# Substitutions in a minibinder against peptide deformylase

Target, peptide deformylase: MIKKICLLGDPRLYEVSKEVKQEETEQMKVLQQDLHDTMMEYRRVHHAGRAIAAPQIGVRKRVLYMNTGQPVLFINPVLEFPDMEKMEVLDDCMSFPGLRVWVERYGRCRIHYRDLDWKEYSMELEGDLAELLQHEYDHLDGILATMRARDSRSFVMTDE

Starting binder: RKHRVDIKLSEKELEEIVKAAFKAWEKRKKENPGLTEEANRADYLDIVNSFLIAAARQKYEEAGKKLTTKSFNEFLDANEERVMELAEEALKQ

Co-folded model of the target and the binder:
Amino acid sequence: MIKKICLLGDPRLYEVSKEVKQEETEQMKVLQQDLHDTMMEYRRVHHAGRAIAAPQIGVRKRVLYMNTGQPVLFINPVLEFPDMEKMEVLDDCMSFPGLRVWVERYGRCRIHYRDLDWKEYSMELEGDLAELLQHEYDHLDGILATMRARDSRSFVMTDE
Amino acid sequence: RKHRVDIKLSEKELEEIVKAAFKAWEKRKKENPGLTEEANRADYLDIVNSFLIAAARQKYEEAGKKLTTKSFNEFLDANEERVMELAEEALKQ
């Protein structure tokens, strides 16, 4: 089902999401469909949107959904950083359409997660996808990209 | 051009931003009991800033005006210092 996206200033975006328990995996199938439908509708209208976090539709669970050609559901993800090398990126978010922000992200990360069968996986990411998953992971801790701006003058409006 | 948005928020508007941010922060703080005092303060001020950004978007929308990068920075120049002063005063209570 297509869900309403929580926008910047919605108090729910600043909450910490809870871990999924193994016995909840049937419920996570419904959540995956909701995340998929919501992200694909955003993509249809805005021609953007490669990932979405559960709290962005008001669900306080540690779940991410990504689809860059193949769907991937990340249950209880954990990020690791193989080094401290950073890159500047102009970050955007479906929770603040029309606004972008200059942030620093690690250039590489490893994400550990479970799928719907409770099997463990890891994925090595660099560049654009590393930035994407860091962005989505932050939502699980109630952190928006606007909170990682280098200064108050790092914001760029895209509807100019 | 004679269509200017009054970009300076009233004291009442700024106080509402701080009140909303403080409430959101208190809930977040309870859910993150392991954070240092310094990290908690940084989180609070970041949430205040998020609500200030939301207020800018709303004010320009209500006026039927485009929020550009330039006009947003002007909005921040007019309001940022005062909202942060009020936010810090609220922490002392």

All structures and binding effects described here came from computation, not from measurement.

## Asn49→Met and Ile53→Val

In the binder's second helix, Asn49 grazed target Thr146 and Phe155, while Ile53 packed against both and target Leu8. Predicted binding improved, and this variant became the parent sequence. Met49 rested on target Phe155, Val53 kept Leu8 and Phe155, and binder Arg57 gained target Leu99. Flexible, nonpolar methionine may have covered the aromatic ring better than asparagine.

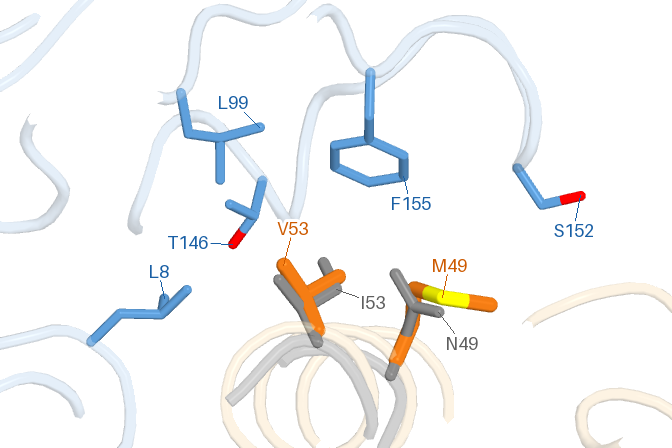
Ile53→Val and Asn49→Met near target Leu8, Thr146 and Phe155, with old side chains gray, new ones orange and target residues blue. These views use one predicted model apiece and draw its polar contacts as dashes; a bond that most other predictions lack is treated as absent in the text.

## Ala54→Tyr and Thr69→Tyr

Binder Ala54 lay against target Leu8, and Thr69, in the third helix, hydrogen-bonded to the backbone of target Met157. Predicted affinity was far lower, so neither substitution was kept. The binder could not be placed reliably, leaving only the guess that a large ring did not fit at one or both sites.

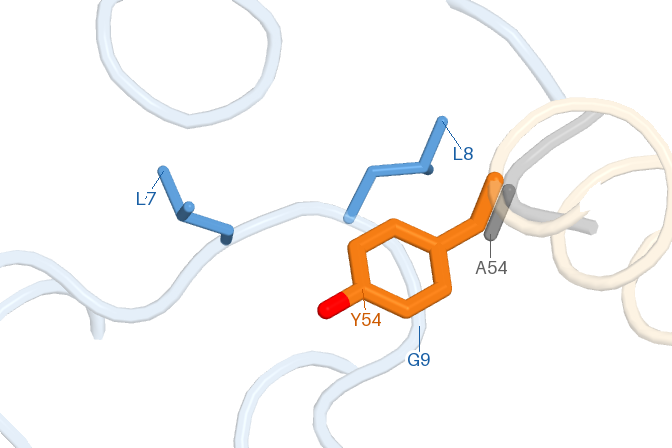
Ala54→Tyr beside target Leu7, Leu8 and Gly9.

## Ala24→Gly, Lys27→Met and Ser50→Leu

In the binder's first helix, Ala24 brushed target Tyr14 and Lys27 formed a salt bridge with target Glu15. Binder Ser50 hydrogen-bonded to target Tyr14 and Thr146. Predicted binding fell sharply, and the parent sequence stood. Gly24 lost contact and Met27 its charge pairing. Leu50 packed against target Leu8, Tyr14, Thr146 and Met147, but this probably could not replace the hydroxyl's bonds.

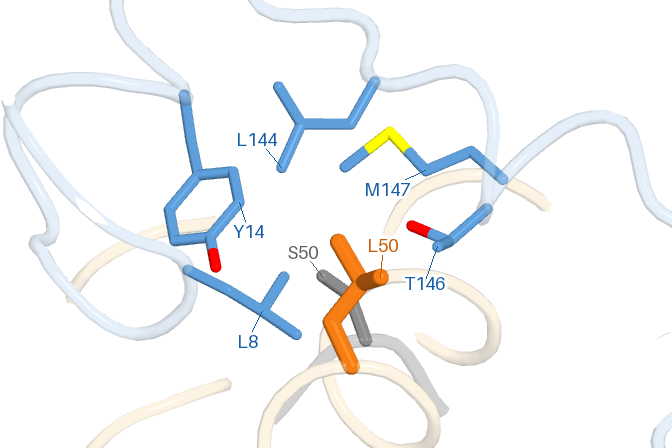
Ser50→Leu among target Leu8, Tyr14, Thr146 and Met147.

## Asn32→Leu, Asp46→Ala and Ala90→Lys

Binder loop residue Asn32 skimmed target Val16, Asp46 leaned on target Met147, and Ala90 had no lasting contact. Predicted affinity was higher, and all three substitutions were carried forward. Leu32 packed against target Val16, Ala46 retained Met147, and Lys90 stayed clear. Both nonpolar target side chains plausibly preferred nonpolar neighbors to an amide or carboxylate.

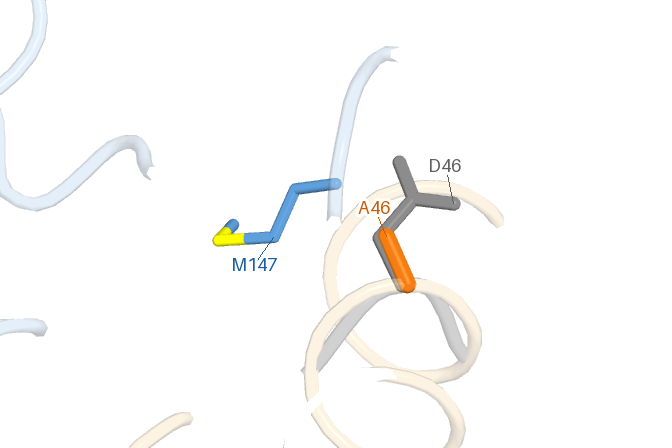
Asp46→Ala next to target Met147.

## Arg28→Gln, Ile47→Leu and Ser50→Leu

Binder Arg28 hydrogen-bonded to the target backbone at Tyr14, Asp141 and Gly142. Ile47 touched target Tyr14 and Met147, and Ser50 bonded to Tyr14 and Thr146. This variant was dropped after a large reduction in predicted binding. No trustworthy complex emerged. Glutamine may have been unable to reproduce arginine's reach, and the serine hydroxyl was again missing.

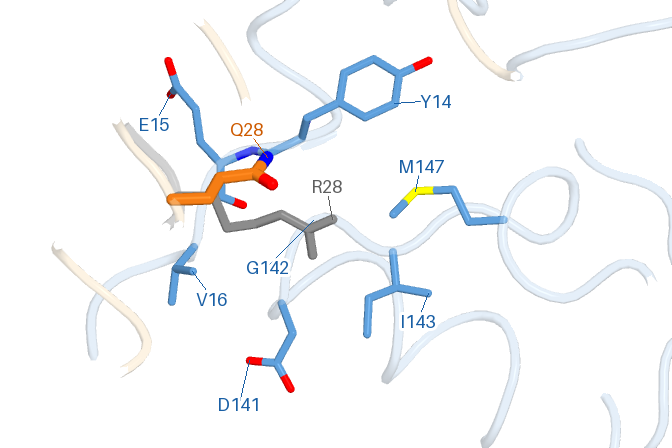
Arg28→Gln, with the variant laid onto the earlier design's pose, near target Tyr14, Asp141 and Gly142.

## Glu31→Ala, Ile47→Thr and Arg57→Met

Binder Glu31 touched target Val16 and paired with target Arg60, while Ile47 met target Tyr14 and Met147. Binder Arg57 contacted target Phe96 and the Pro97 backbone. Predicted binding improved, making this the parent sequence.

Met57 lay against target Phe96 and Leu99, Ala31 kept Val16, and Thr47 made only glancing contact. Binder Ala24 settled onto target Tyr14, and Leu32 reached target Asp141. A better nonpolar fit may have outweighed the lost polar bonds, though no substitution was tested alone.

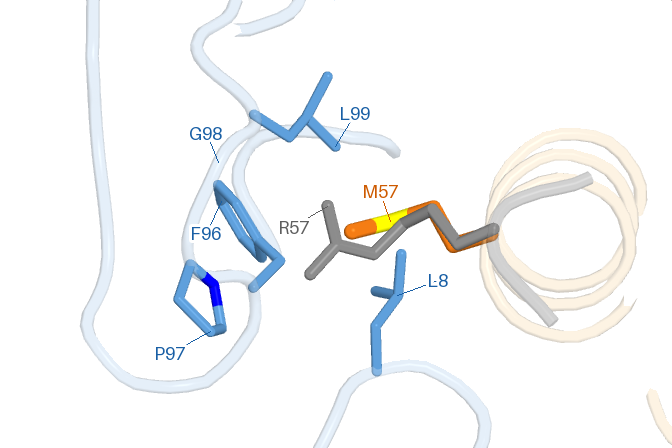
Arg57→Met near target Phe96, Pro97 and Leu99.

## Leu32→Phe, Asp43→Ser and Thr47→Ile

Binder Leu32 packed against target Val16 and Asp141. Asp43 and Thr47 both skimmed target Met147, with Thr47 also near Tyr14. Predicted affinity was lower, and the variant was set aside. Phe32 and Ser43 kept the old contacts, and Ile47 packed more fully. However, binder Ala24 left target Tyr14 and Arg28 traded its Tyr14 backbone bond for Asp141, suggesting that added bulk shifted the first helix.

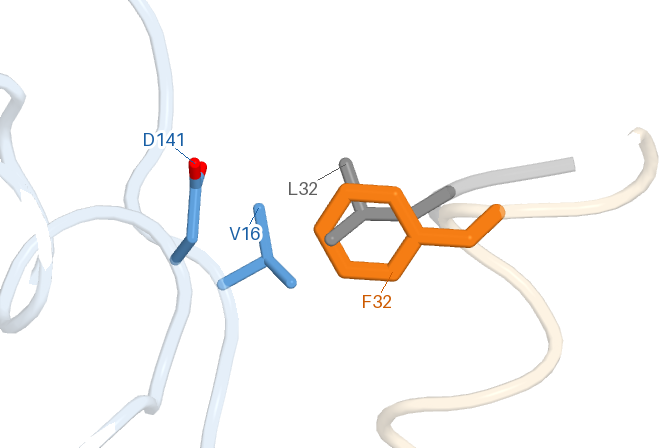
Leu32→Phe beside target Val16 and Asp141.

## Val53→Leu, Thr69→Asn and Phe72→Ile

Binder Val53 touched target Leu8 and Phe155, Thr69 bonded to the target Met157 backbone, and Phe72 covered Phe155 and Met157. With predicted binding essentially unchanged, the parent sequence remained. Leu53 exchanged target Leu8 for Thr146, Asn69 preserved the backbone bond, and Ile72 held only Met157. These sites apparently tolerated chemically similar replacements.

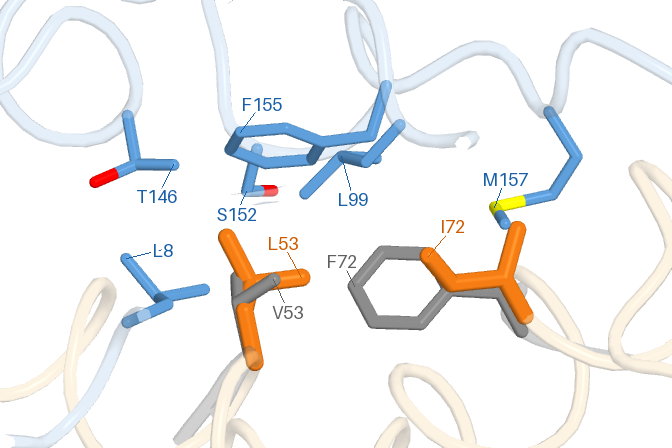
Val53→Leu and Phe72→Ile around target Leu8, Thr146, Phe155 and Met157.

## Glu15→Gln, Gly34→Asn and Phe51→Tyr

The binder's own Glu15 and Gly34 had no stable partners, whereas Phe51 rested on target Gly9 and Tyr14. Predicted affinity stayed about level, and nothing was adopted. Gln15 and Asn34 remained out of contact. Tyr51 reproduced the ring's packing, and its hydroxyl seemed to add nothing.

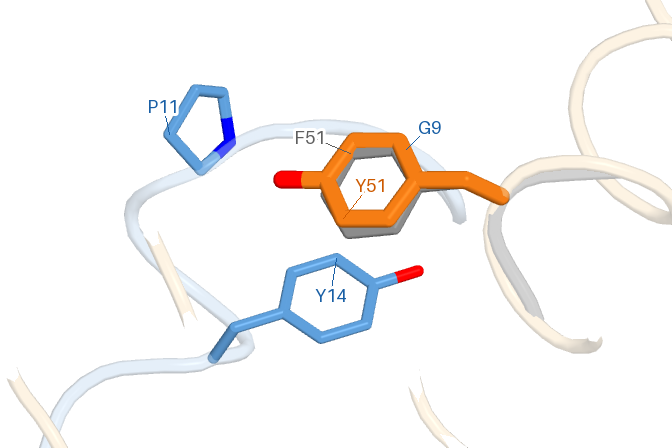
Phe51→Tyr near target Gly9, Pro11 and Tyr14.

## Ala24→Phe, Arg28→Phe and Leu76→Trp

Binder Ala24 sat on target Tyr14, Arg28 bonded to the target backbone at Tyr14 and Gly142, and Leu76 touched target Ser152 and Arg153. Predicted binding was greatly reduced, and the variant was discarded. Phe24 spread over target Tyr14, Gly142 and Met147, Phe28 met Ile143, and Trp76 met Ser152 and Phe155. Arginine's bonds vanished, along with binder Ala31 and Leu32's packing on target Val16, so the rings probably displaced the first helix.

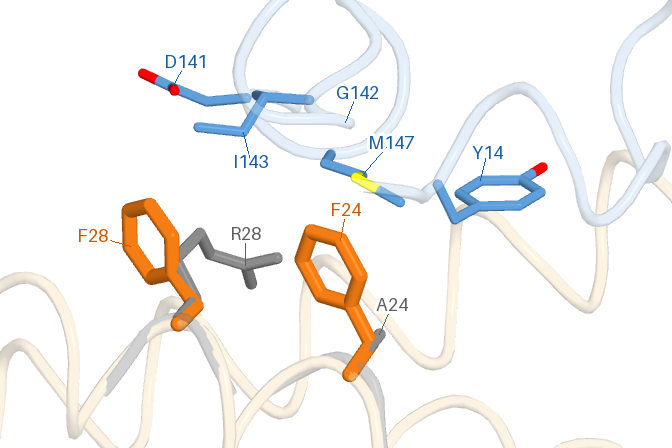
Arg28→Phe and Ala24→Phe, with the old binder laid onto the new pose, near target Tyr14, Gly142 and Ile143.

## Asp6→Asn and Gln58→Arg

Neither binder Asp6, in a loop, nor Gln58, in the second helix, consistently touched the target. Predicted binding showed no real change, and the parent sequence was retained. The replacements also made no lasting contact, which likely explains why the added positive charge mattered little.

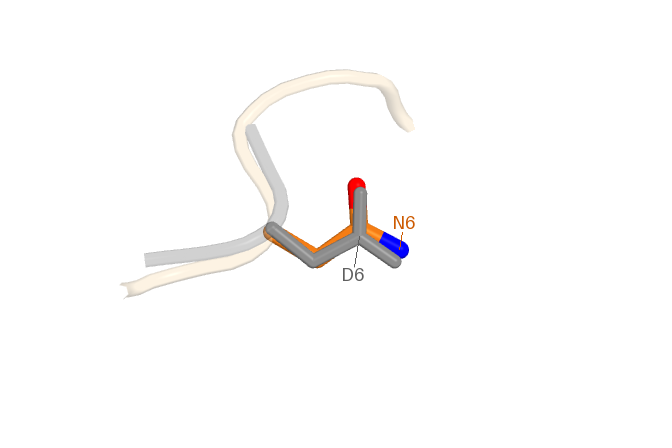
Asp6→Asn, with no target residue close enough to be drawn.

## Ala46→Ser, Ala54→Glu and Leu76→Ala

Binder Ala46 touched target Met147, Ala54 touched target Leu8, and Leu76 lay along target Ser152 and Arg153. Lower predicted affinity ruled this variant out. Ser46 kept its partner, Glu54 reached target Leu8 and Gly9, and Ala76 only grazed Ser152. Binder Val53 lost target Leu8 and Met57 lost Phe96, perhaps because the longer, charged glutamate pushed their helix away.

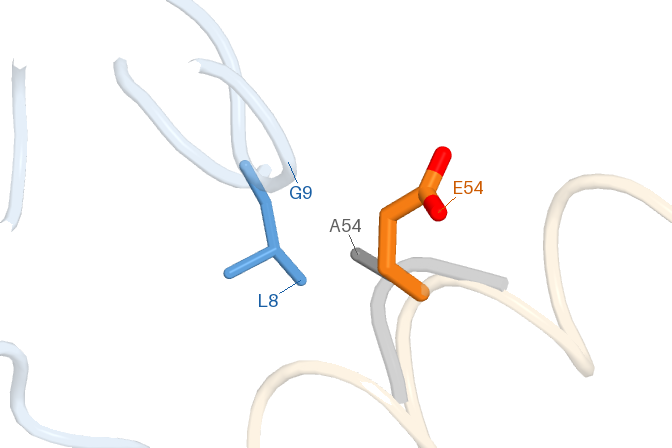
Ala54→Glu beside target Leu8 and Gly9.

## Ala24→Ile, Leu32→Val and Ser50→Ile

Binder Ala24 and Ser50 both met target Tyr14, with Ser50 hydrogen-bonding to it and to Thr146. Binder Leu32 contacted target Val16 and Asp141. Predicted binding dropped steeply, and the substitutions were not retained. Ile24 added target Pro11, while the shorter Val32 hardly reached Val16. Ile50 made the same nonpolar contacts as leucine had, again suggesting that packing could not replace the hydroxyl.

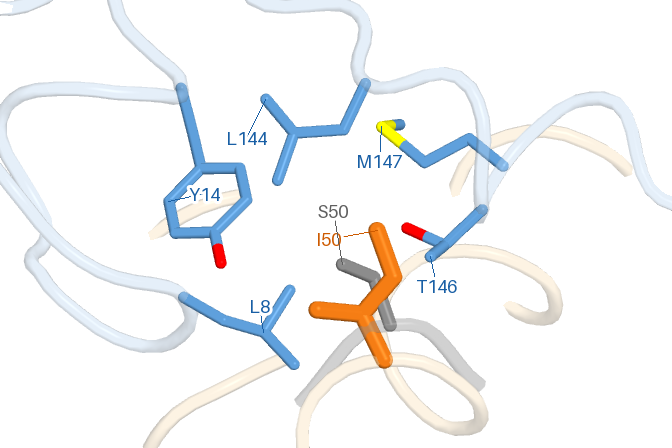
Ser50→Ile among target Leu8, Tyr14, Thr146 and Met147.

## Leu32→Pro, Ala54→Ser and Lys66→Val

Binder Leu32 rested on target Val16 and Asp141, Ala54 on target Leu8, and loop residue Lys66 bonded to the target Asp159 backbone. Predicted affinity was lower, leaving the parent sequence in place. Ser54 gained a bond to the target Leu8 backbone, but Pro32 lost contact, Val66 only brushed Asp159, and binder Arg28 lost its bond to target Gly142. Those losses plausibly outweighed the gain.

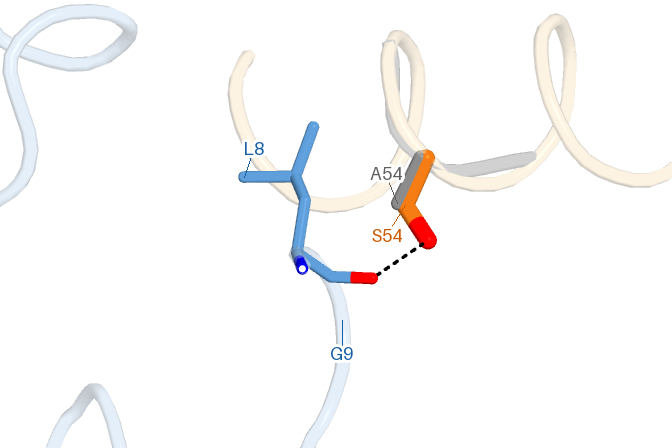
Ala54→Ser beside target Leu8 and Gly9.

## Lys27→Arg, Lys66→Arg and Asn73→Asp

Binder Lys27 paired with target Glu15, Lys66 bonded to the target Asp159 backbone, and Asn73 leaned on target Arg153. The variant left predicted binding about unchanged and was not adopted. Arg27 kept its salt bridge, while Arg66 lost contact. Asp73 formed a bridge to target Arg153 as binder Glu80 lost one, so the pairing seemingly just moved.

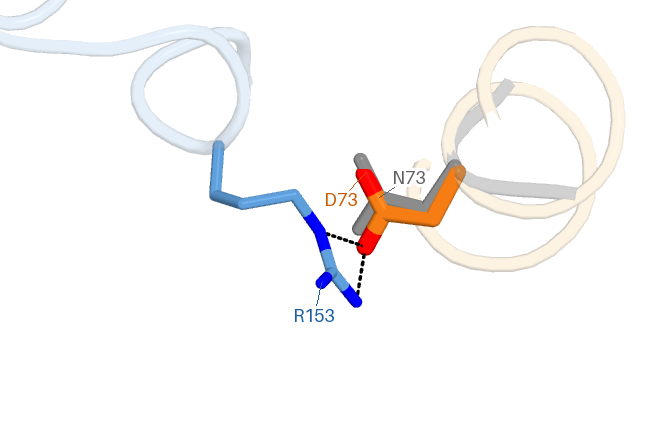
Asn73→Asp next to target Arg153.

## Val53→Ile, Ala54→Val and Leu67→Tyr

Binder Val53 and Ala54 shared target Leu8, Val53 also touched Phe155, and loop residue Leu67 met target Met157. Predicted binding was reduced, so the parent sequence stayed. Ile53 swapped target Leu8 for Thr146, Val54 added Gly9, and Tyr67 kept Met157. Binder Met57 lost target Phe96 and Leu99. Since leucine had been tolerated at 53, crowding at 54 seemed the likelier cause.

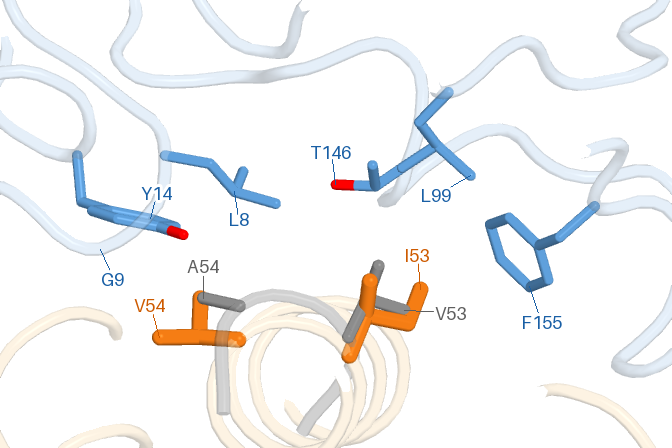
Val53→Ile and Ala54→Val near target Leu8, Gly9, Thr146 and Phe155.

## Ala46→Ile, Thr47→Tyr and Glu80→Asn

Binder Ala46 packed against target Met147, Thr47 grazed Tyr14 and Met147, and Glu80 made polar bonds to target Ser152 and Arg153. Predicted affinity was much lower, and none of these was kept. Ile46 and Tyr47 both contacted target Met147, while Asn80 disengaged. Binder Arg28 lost its target backbone bonds, suggesting that bulk in the second helix disturbed the neighboring site.

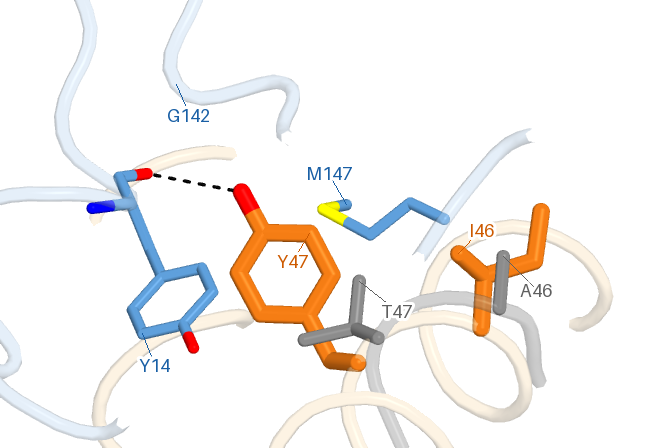
Thr47→Tyr and Ala46→Ile near target Tyr14, Gly142 and Met147.

## Lys27→Asn, Leu67→Glu and Glu80→Asp

Binder Lys27 and Glu80 formed salt bridges with target Glu15 and Arg153, respectively, and Leu67 touched target Met157. Predicted binding was roughly unchanged, and the parent sequence was kept. Both bridges disappeared, while Glu67 still met target Met157. Binder Asn73 gained bonds to the target backbone at Ser152 and Phe155, so the bridges were perhaps either minor or compensated for.

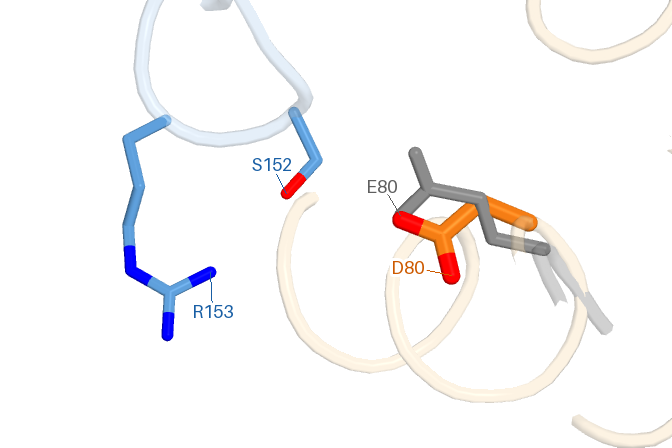
Glu80→Asp near target Ser152 and Arg153.

## The resulting design and the target's preferences

Best design overall: RKHRVDIKLSEKELEEIVKAAFKAWEKRKKALPGLTEEANRADYLATVMSFLVAAAMQKYEEAGKKLTTKSFNEFLDANEERVMELAEEKLKQ

It carried Glu31→Ala, Asn32→Leu, Asp46→Ala, Ile47→Thr, Asn49→Met, Ile53→Val, Arg57→Met and Ala90→Lys. Its interface was modelled with confidence, and its predicted binding was far better than the starting binder's.

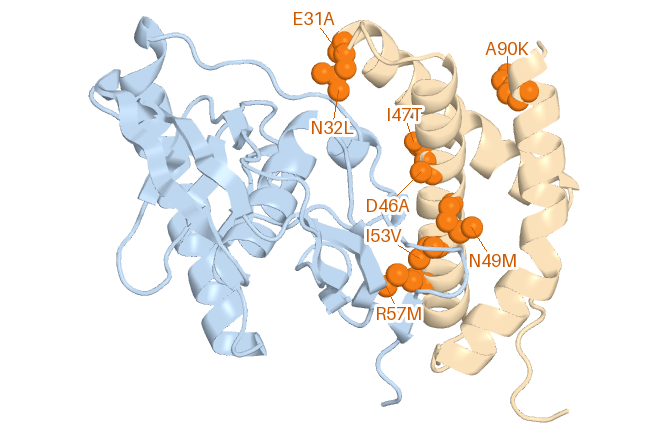
The whole final complex, with the target pale blue, the binder pale orange and side chains that differ from the start as orange spheres.

Because substitutions came in groups, preferences at single positions remained inferences. The predictions favored two polar anchors on the binder: Arg28, bonding to the target backbone at Tyr14 and Gly142, and Ser50, bonding to target Tyr14 and Thr146. Every variant replacing either had much lower predicted affinity.

Around them, the predictions favored moderately sized nonpolar side chains: Leu32 on target Val16, Met49 and Val53 on target Phe155, and Met57 on target Phe96 and Leu99. Small residues suited the binder positions facing target Leu8, Tyr14 and Met147, namely alanine at 24, 46 and 54 and threonine at 47. Toward target Ser152, Arg153 and Met157, they favored keeping Leu76, a hydrophobic residue at 72 and a compact hydrogen-bonding residue at 69, while the salt bridges from binder positions 27 and 80 appeared replaceable.

The predictions argued against enlarging the small residues or trading the polar anchors for hydrophobic bulk, which often added local contacts while others nearby were lost.